# Tuning a nanobody against a Bacteroides DUF3244 protein

The target is a DUF3244 domain-containing protein from an unclassified Bacteroides, possibly just one domain of it. The site considered here combines strands and loops, mostly toward the C-terminal end.

Target sequence: MMKQILLMIGALFIYSLSFSMTQAPGKKIILKGGNTLIPSSSVQVTLDKDKTLTTTFNKDMDNVTITIKKQSGEVISIENMDAKEWDICPTNIPDYKEGEYIIEISTPDGELEGQF

Starting nanobody: QVQLQESGGGLVQAGGSLRLSCAASGGTTKLYQMGWFRQAPGKEREFVAASNESKNFTYYADSVRGRFTISRDNAKNTVYLEMNSLKPEDTAVYYCAADPSPYILRVSPRRYDFWGQGTQVTVSS

Co-folded model of the target and the binder:
Amino acid sequence: MMKQILLMIGALFIYSLSFSMTQAPGKKIILKGGNTLIPSSSVQVTLDKDKTLTTTFNKDMDNVTITIKKQSGEVISIENMDAKEWDICPTNIPDYKEGEYIIEISTPDGELEGQF
Amino acid sequence: QVQLQESGGGLVQAGGSLRLSCAASGGTTKLYQMGWFRQAPGKEREFVAASNESKNFTYYADSVRGRFTISRDNAKNTVYLEMNSLKPEDTAVYYCAADPSPYILRVSPRRYDFWGQGTQVTVSS
Repeated sequence: MMKQILLMIGALFIYSLSFSMTQAPGKKIILKGGNTLIPSSSVQVTLDKDKTLTTTFNKDMDNVTITIKKQSGEVISIENMDAKEWDICPTNIPDYKEGEYIIEISTPDGELEGQF
Repeated sequence: QVQLQESGGGLVQAGGSLRLSCAASGGTTKLYQMGWFRQAPGKEREFVAASNESKNFTYYADSVRGRFTISRDNAKNTVYLEMNSLKPEDTAVYYCAADPSPYILRVSPRRYDFWGQGTQVTVSS
């Protein structure tokens, strides 16, 4: 029983290390807000094990501002862009602490927000 | 004017390896985004892998993740694709592409400003 548990833990660790060397599957961040023009399905936001937050666009979106800040209000990153369907915007989160951050995705037509 | 030139294509048996190179020359535009696409006969051009230097980020299509490795020599404006464990379904013309945008990693071919002429990779069974 002990040996099987150690082997399973070891296999999971090796799999995780291999996966993180290129890109890892991310934890989905739940987005709130939006409207019929900018539904929450317009983007997908994931956080990987390397603490890279990845925003993937599911439709064309012009004049998008992605703001990442701490819940304290400290701004980590602000980026403005015109995005096309399937574009990817990665942002590294230095010194990540779970639950301390807000992502805001803002356009002239509305806003989406998530916590991570 | 930026020119992209691929090299390193060829014929290889299944399970084999190839290394593609793409050198950018001409122009003074910084090419933050460089990547690879491929097109098999009768299919649309599809994304393979890309690197964005400004974001220090690489991204791979699911079909090649774990087998292909993209790398870049920024001093030479050259991007490489190391292809291992090649399969017959990897047979295609491989195109190098580049874009000056520092903000976004592009997976859509319509978002790349510069293209090479392509190099044939053929994987025999």

All structures and outcomes here were computed, and none came from an assay. Numbering runs sequentially along each chain rather than following an antibody scheme. Mutations are always in the binder, and each trial was compared with the working design, the best one up to that point.

## Trial 1: I104->L and S108->R

Both positions lie in CDR3, and neither had known contacts because the starting nanobody could not be placed reliably. Predicted affinity went up sharply, and the pair became the working design.

L104 nestled against the target's M81, A83, D87 and C89, while R108 formed a salt bridge with E85 and leaned on W86. A largely hydrophobic patch and an acidic loop plausibly suited these side chains, though their contributions could not be separated.

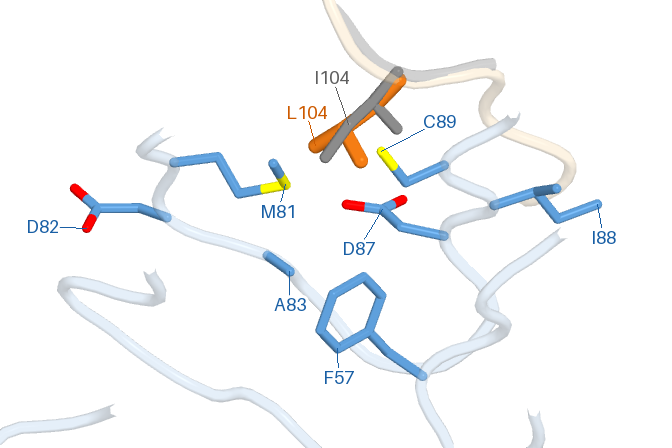
I104->L near target M81, A83, D87 and C89, with the old side chain gray, the new one orange and target residues blue. Here and below, any dashes link polar atoms that lie close in one sampled model; a bond that most other predictions lack is treated as absent in the text.

## Trial 2: V107->L

V107, in CDR3, rested on the target's W86. Carrying leucine, the binder was predicted to bind much like the working design, which stayed unchanged.

L107 touched I88 instead, perhaps trading one hydrophobic contact for an equivalent. New polar links from binder K55 to target T91 and binder R111 to target D60 brought no evident benefit.

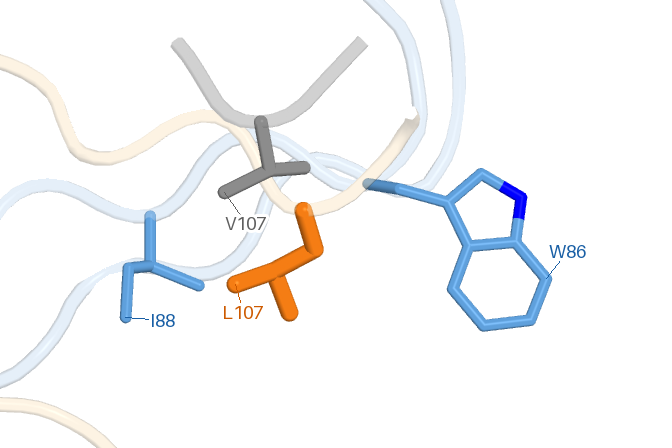
V107->L beside target W86 and I88.

## Trial 3: L104->F

L104 sat against the target's M81, A83, D87 and C89. With phenylalanine, computed affinity stood below that of the working design, so leucine stayed.

The ring kept those partners and reached the target's F57, but binder R106 stopped packing against D87. The extra bulk may have disturbed the loop's fit.

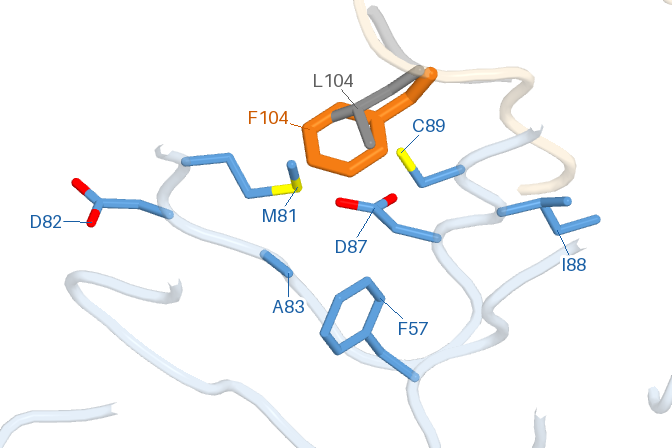
L104->F overlaid near target F57, M81, A83, D87 and C89.

## Trial 4: K55->I

K55, in CDR2, formed a salt bridge with the target's E79, lay against P90 and hydrogen-bonded to its backbone. The mutant was predicted to hold on more loosely and was dropped.

Isoleucine retained only the P90 packing, and binder V107 left W86. Losing lysine's charged, hydrogen-bonding tip was the likely cost.

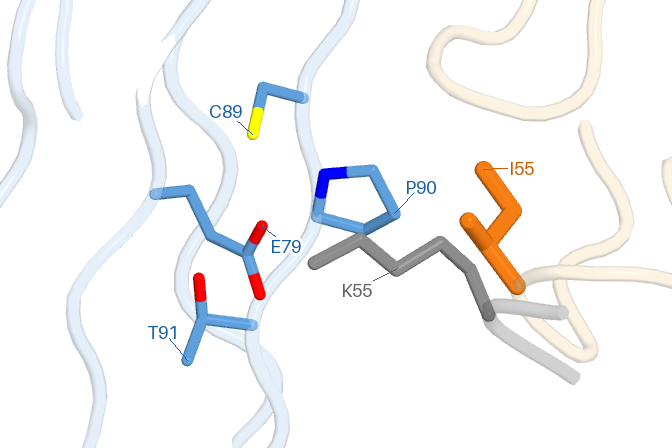
K55->I near target E79, P90 and T91.

## Trial 5: R111->D

R111, in CDR3, lay against the target's K84. Carrying aspartate, the design was predicted to be a far stronger binder, and it became the working design.

D111 still touched K84, though close to the like-charged D87. Binder K55 gained a hydrogen bond to T91, R106 one to the D82 backbone, and R108 a salt bridge with D60, while packing on target T52, A83 and I88 diminished. Removing a positive charge beside K84 may have let the loop settle.

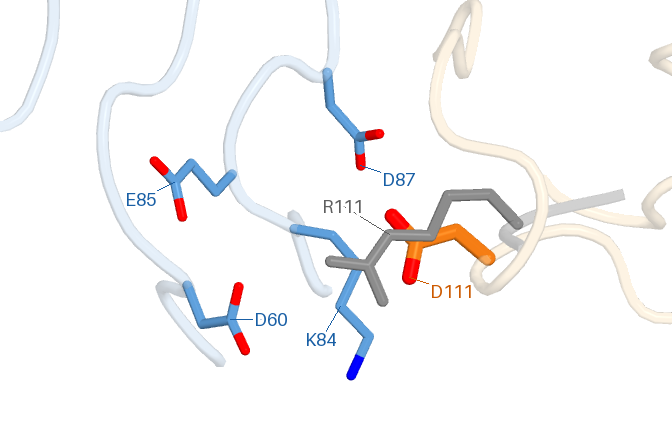
R111->D among target D60, K84, E85 and D87.

## Trial 6: R108->K

R108 bridged to the target's D60 and E85, hydrogen-bonded to the E85 backbone and packed against E85 and W86. The computed verdict on lysine was neutral for binding, and arginine stayed.

K108 kept the backbone bond and the W86 contact but neither salt bridge, suggesting that those bridges were dispensable.

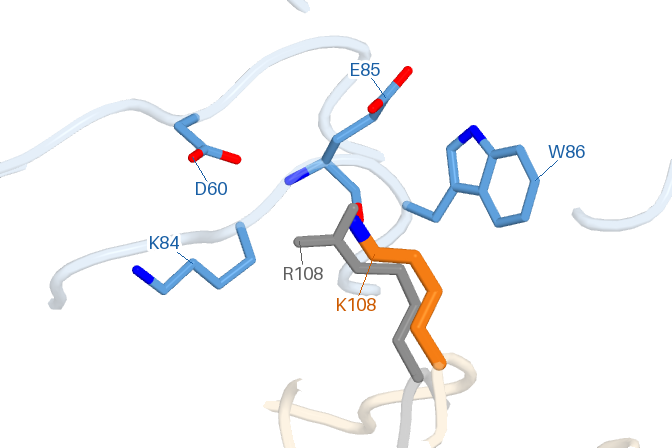
R108->K near target D60, E85 and W86.

## Trial 7: K55->Q and R106->Y

K55 engaged the target's E79, P90 and T91, while CDR3's R106 paired with D87 and hydrogen-bonded to the D82 backbone. Predicted affinity went down steeply, and the pair was discarded.

The binder no longer had a reliable pose. Removing positive charges that faced acidic residues was a plausible cause, but neither mutation could be singled out.

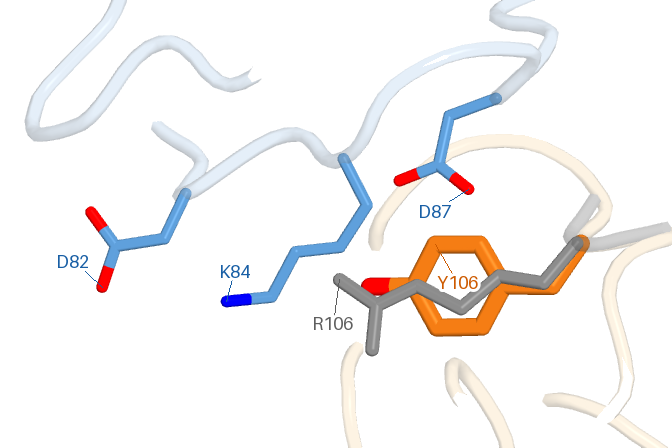
R106->Y overlaid near target D82, K84 and D87.

## Trial 8: P102->I

P102, in CDR3, made no lasting contact with the target. Carrying isoleucine, the binder was predicted to bind better, and this became the working design.

I102 made no lasting contact either, although binder L104 regained A83. Replacing proline may have relaxed the loop, but the contacts alone did not explain the gain.

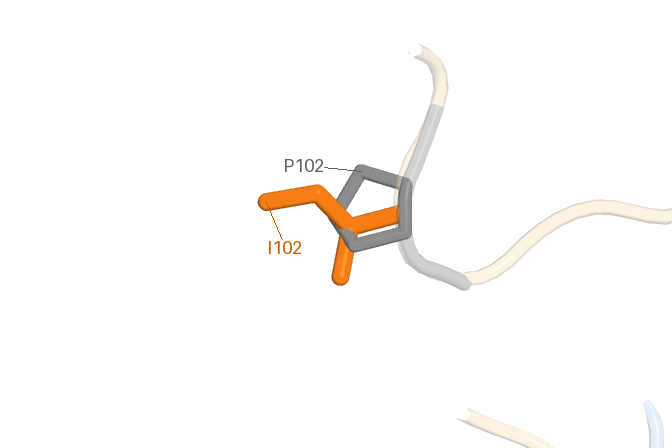
P102->I, with no target residue close enough to draw.

## Trial 9: L105->K

L105, in CDR3, made a backbone-to-backbone hydrogen bond with the target's I88 and rested on P90. With lysine, modelled affinity stood far below the working design's, so leucine stayed.

No dependable pose emerged. Lysine can make the same backbone bond, so the likelier problem was a charge on a hydrophobic surface.

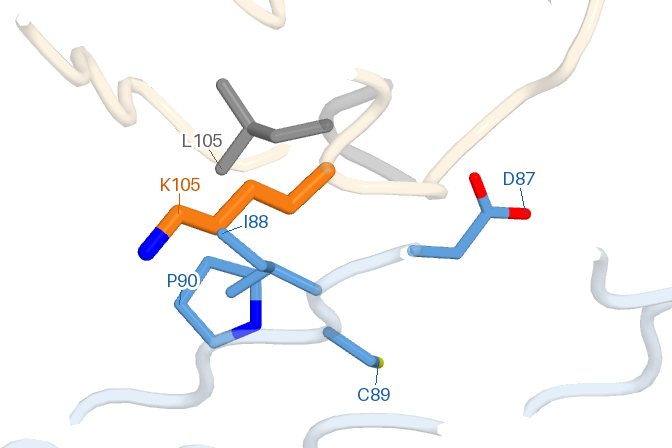
L105->K overlaid near target I88 and P90.

## Trial 10: F57->Y and D111->K

The binder's F57, in CDR2, touched the target's T52 and P90, and D111 touched K84. The double mutant was predicted to grip more loosely and was set aside.

The pose shifted and Y57 lost T52. K111 bridged to D60, while binder R108 lost its own D60 bridge and its bond to the E85 backbone. This echoed the earlier arginine at 111, although the tyrosine may have contributed.

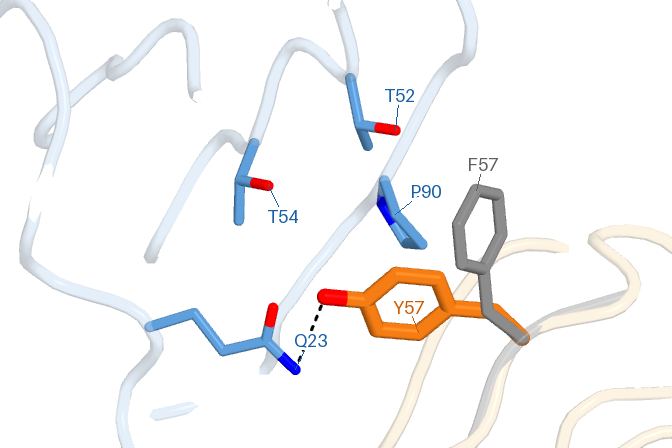
F57->Y overlaid near target Q23, T52, T54 and P90.

## Trial 11: K55->M and Y103->Q

K55 held the target's E79, P90 and T91, and CDR3's Y103 lay across E79, N80 and M81. The result was expected to be a weaker binder and was not kept.

In a shifted pose, M55 kept only P90 packing, and Q103 only hydrogen-bonded to the N80 backbone. Added packing around target I88 apparently could not offset the lost charge, aromatic surface or both.

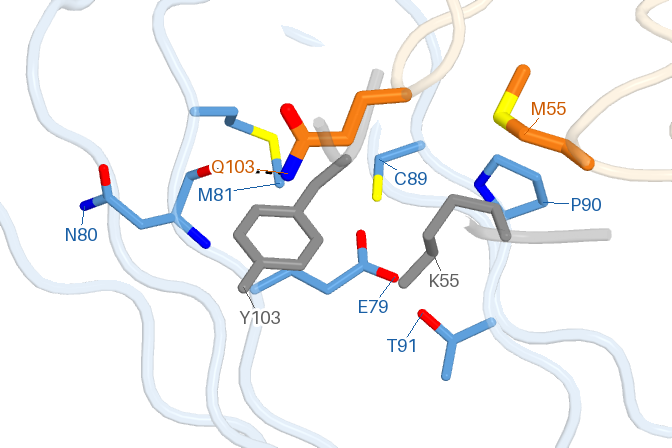
Y103->Q and K55->M near target E79, N80, M81 and P90.

## Trial 12: R106->Q and V107->I

R106 engaged the target's D87 and the D82 backbone, while V107 rested on W86. The computed verdict was strongly destabilizing for binding, and both were rejected.

Q106 merely grazed D87, I107 hardly reached W86, and binder R108 lost several links to D60 and E85. Losing arginine's charge was a likely factor, though it was not tested alone.

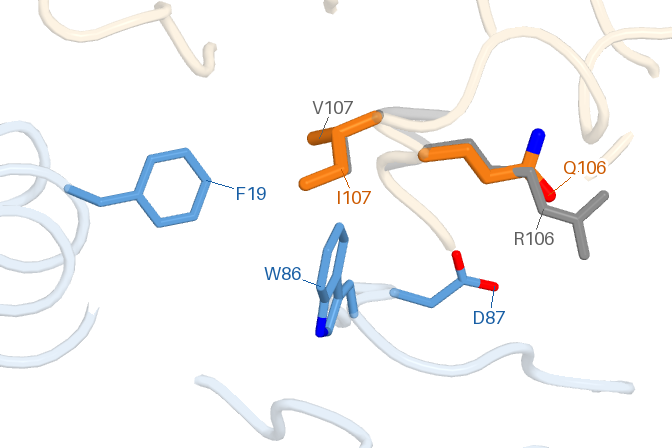
R106->Q and V107->I overlaid near target W86 and D87.

## Trial 13: K55->W and Y59->I

K55 contacted the target's E79, P90 and T91, and Y59, also in CDR2, packed against I88. Predicted affinity went down, leaving the working design in place.

The pose moved, W55 kept only P90 packing, and I59 scarcely reached I88. Either the missing polar bonds or the shorter side chain at 59 could have been responsible.

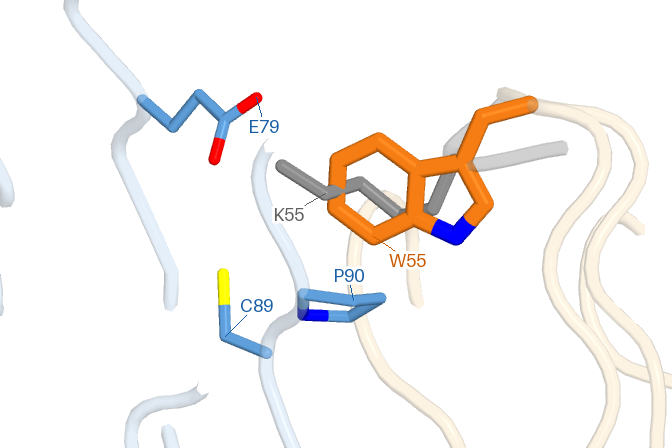
K55->W overlaid near target E79, C89 and P90.

## Trial 14: K55->L and L104->V

K55 bonded to the target's E79, P90 and T91, while L104 covered M81, A83, D87 and C89. Carrying both mutations, the binder was predicted to bind worse, so neither was kept.

L55 lost the polar bonds, V104 touched only D87 and I88, and binder L105 left P90. Valine was perhaps too short, but losing lysine could also account for the drop.

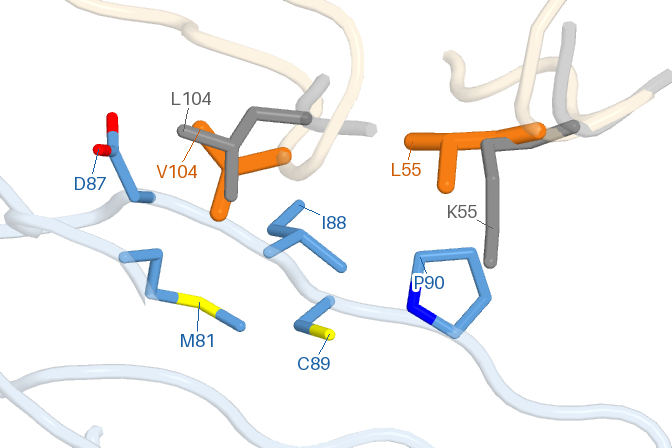
L104->V and K55->L overlaid near target M81, D87, I88 and P90.

## Trial 15: Q33->N and V107->L

Q33, in CDR1, had no persistent target contact, and V107 sat on W86. Computed affinity stood above that of the working design, and both mutations were carried forward.

The pose shifted, with L107 spanning W86 and I88 and N33 still making no steady contact. The broader hydrophobic contact may have helped, but leucine alone had been neutral in an earlier background, so the credit remained uncertain.

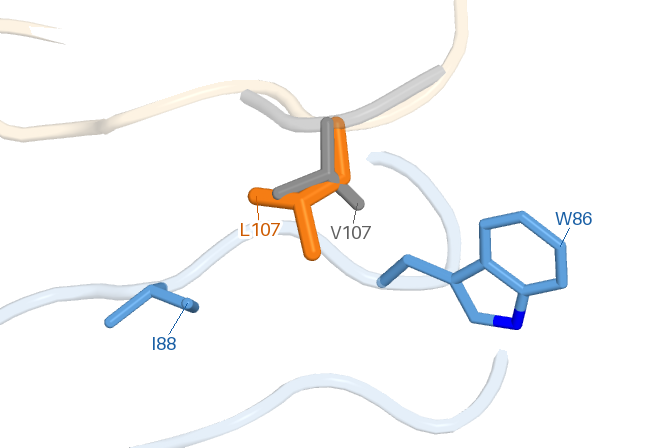
V107->L overlaid beside target W86 and I88.

## Trial 16: N56->G

N56, in CDR2, had no consistent partner on the target. With glycine, the binder was predicted to hold on about as tightly, and asparagine stayed.

G56 just brushed the target's F19, and binder Y103 picked up N80. The asparagine side chain seemed to contribute little.

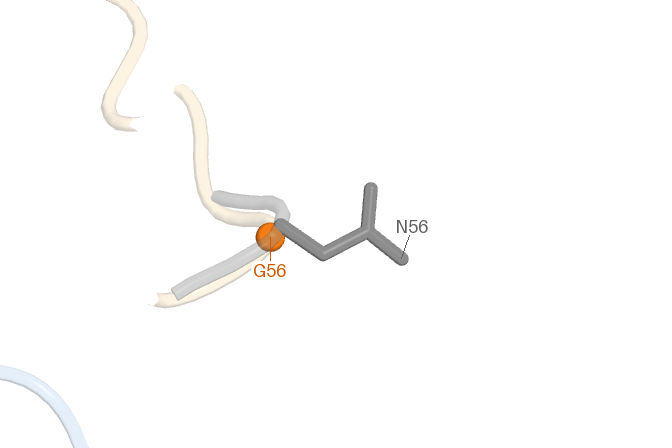
N56->G overlaid, with no target residue close enough to draw.

## Trial 17: D111->T

D111 touched the target's K84 and sat near D87. The threonine variant was expected to be no different a binder and was not adopted.

T111 kept K84 and removed the like-charge pairing, while binder R106 lost its D82 backbone bond. Shedding arginine's charge or length therefore probably mattered more here than gaining a negative charge.

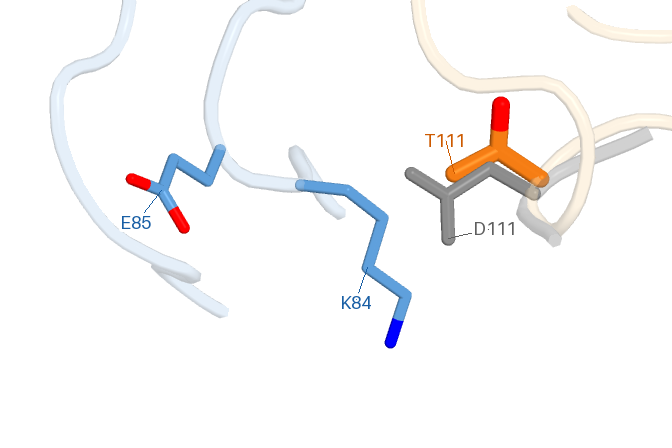
D111->T near target K84 and E85.

## Trial 18: N56->V and L104->R

N56 lacked steady contacts, while L104 packed against the target's M81, A83, D87 and C89. The pair was computed to be heavily destabilizing for binding and was dropped.

V56 found no partner. R104 bridged to D87 and bonded to the D82 backbone, but lost A83 as the pose shifted and binder L105 left P90. Arginine probably suited this patch poorly, though valine could also have strained CDR2.

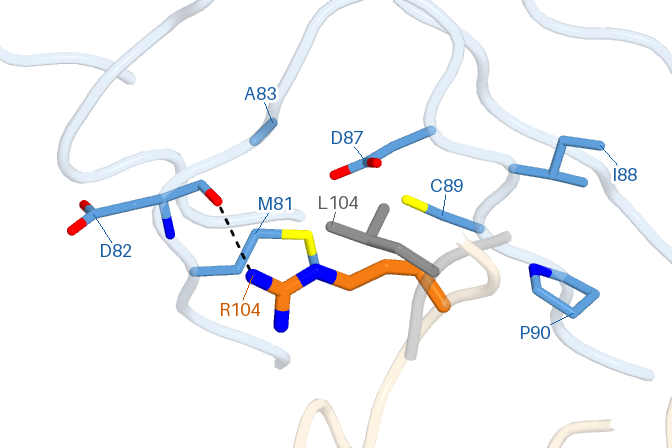
L104->R among target M81, D82, A83, D87 and C89.

## What this target wants

The best design came from trial 15 and carried Q33->N, P102->I, I104->L, V107->L, S108->R and R111->D. It had a confidently modelled interface and was predicted to bind far better than the start.

Final nanobody: QVQLQESGGGLVQAGGSLRLSCAASGGTTKLYNMGWFRQAPGKEREFVAASNESKNFTYYADSVRGRFTISRDNAKNTVYLEMNSLKPEDTAVYYCAADPSIYLLRLRPRDYDFWGQGTQVTVSS

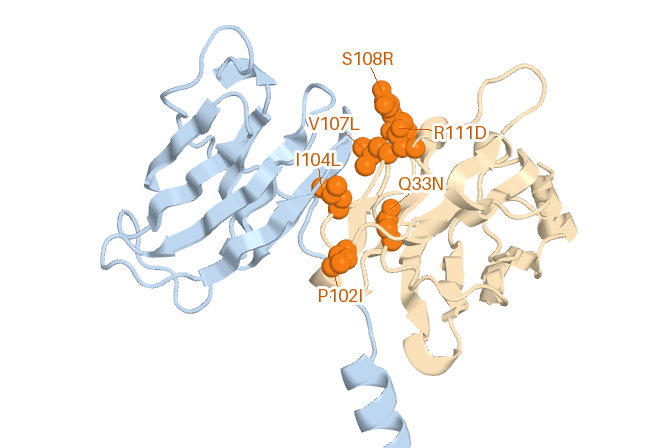
The final complex, with the target pale blue, the binder pale orange and side chains differing from the start as orange spheres.

The predictions favor a hydrophobic stretch of CDR3 along the target's strand: L104 against M81, A83 and C89, L105 on P90 with its backbone bonded to I88, and L107 across W86 and I88. Binder aromatics flanked it, with F57 on T52 and P90, Y59 on I88, and Y103 on E79 and M81, although these were changed only in pairs.

They also favor well-placed positive charges: K55 facing target E79 and, less certainly, R106 facing D87. Binder position 108 accepted arginine or lysine, 111 preferred aspartate or threonine, and 102 preferred isoleucine to proline.

The predictions argue against an uncharged residue at 55, a charge at 105, phenylalanine at 104 and arginine at 111. Evidence from paired mutations also cautions against valine or arginine at 104, lysine at 111 and giving up R106.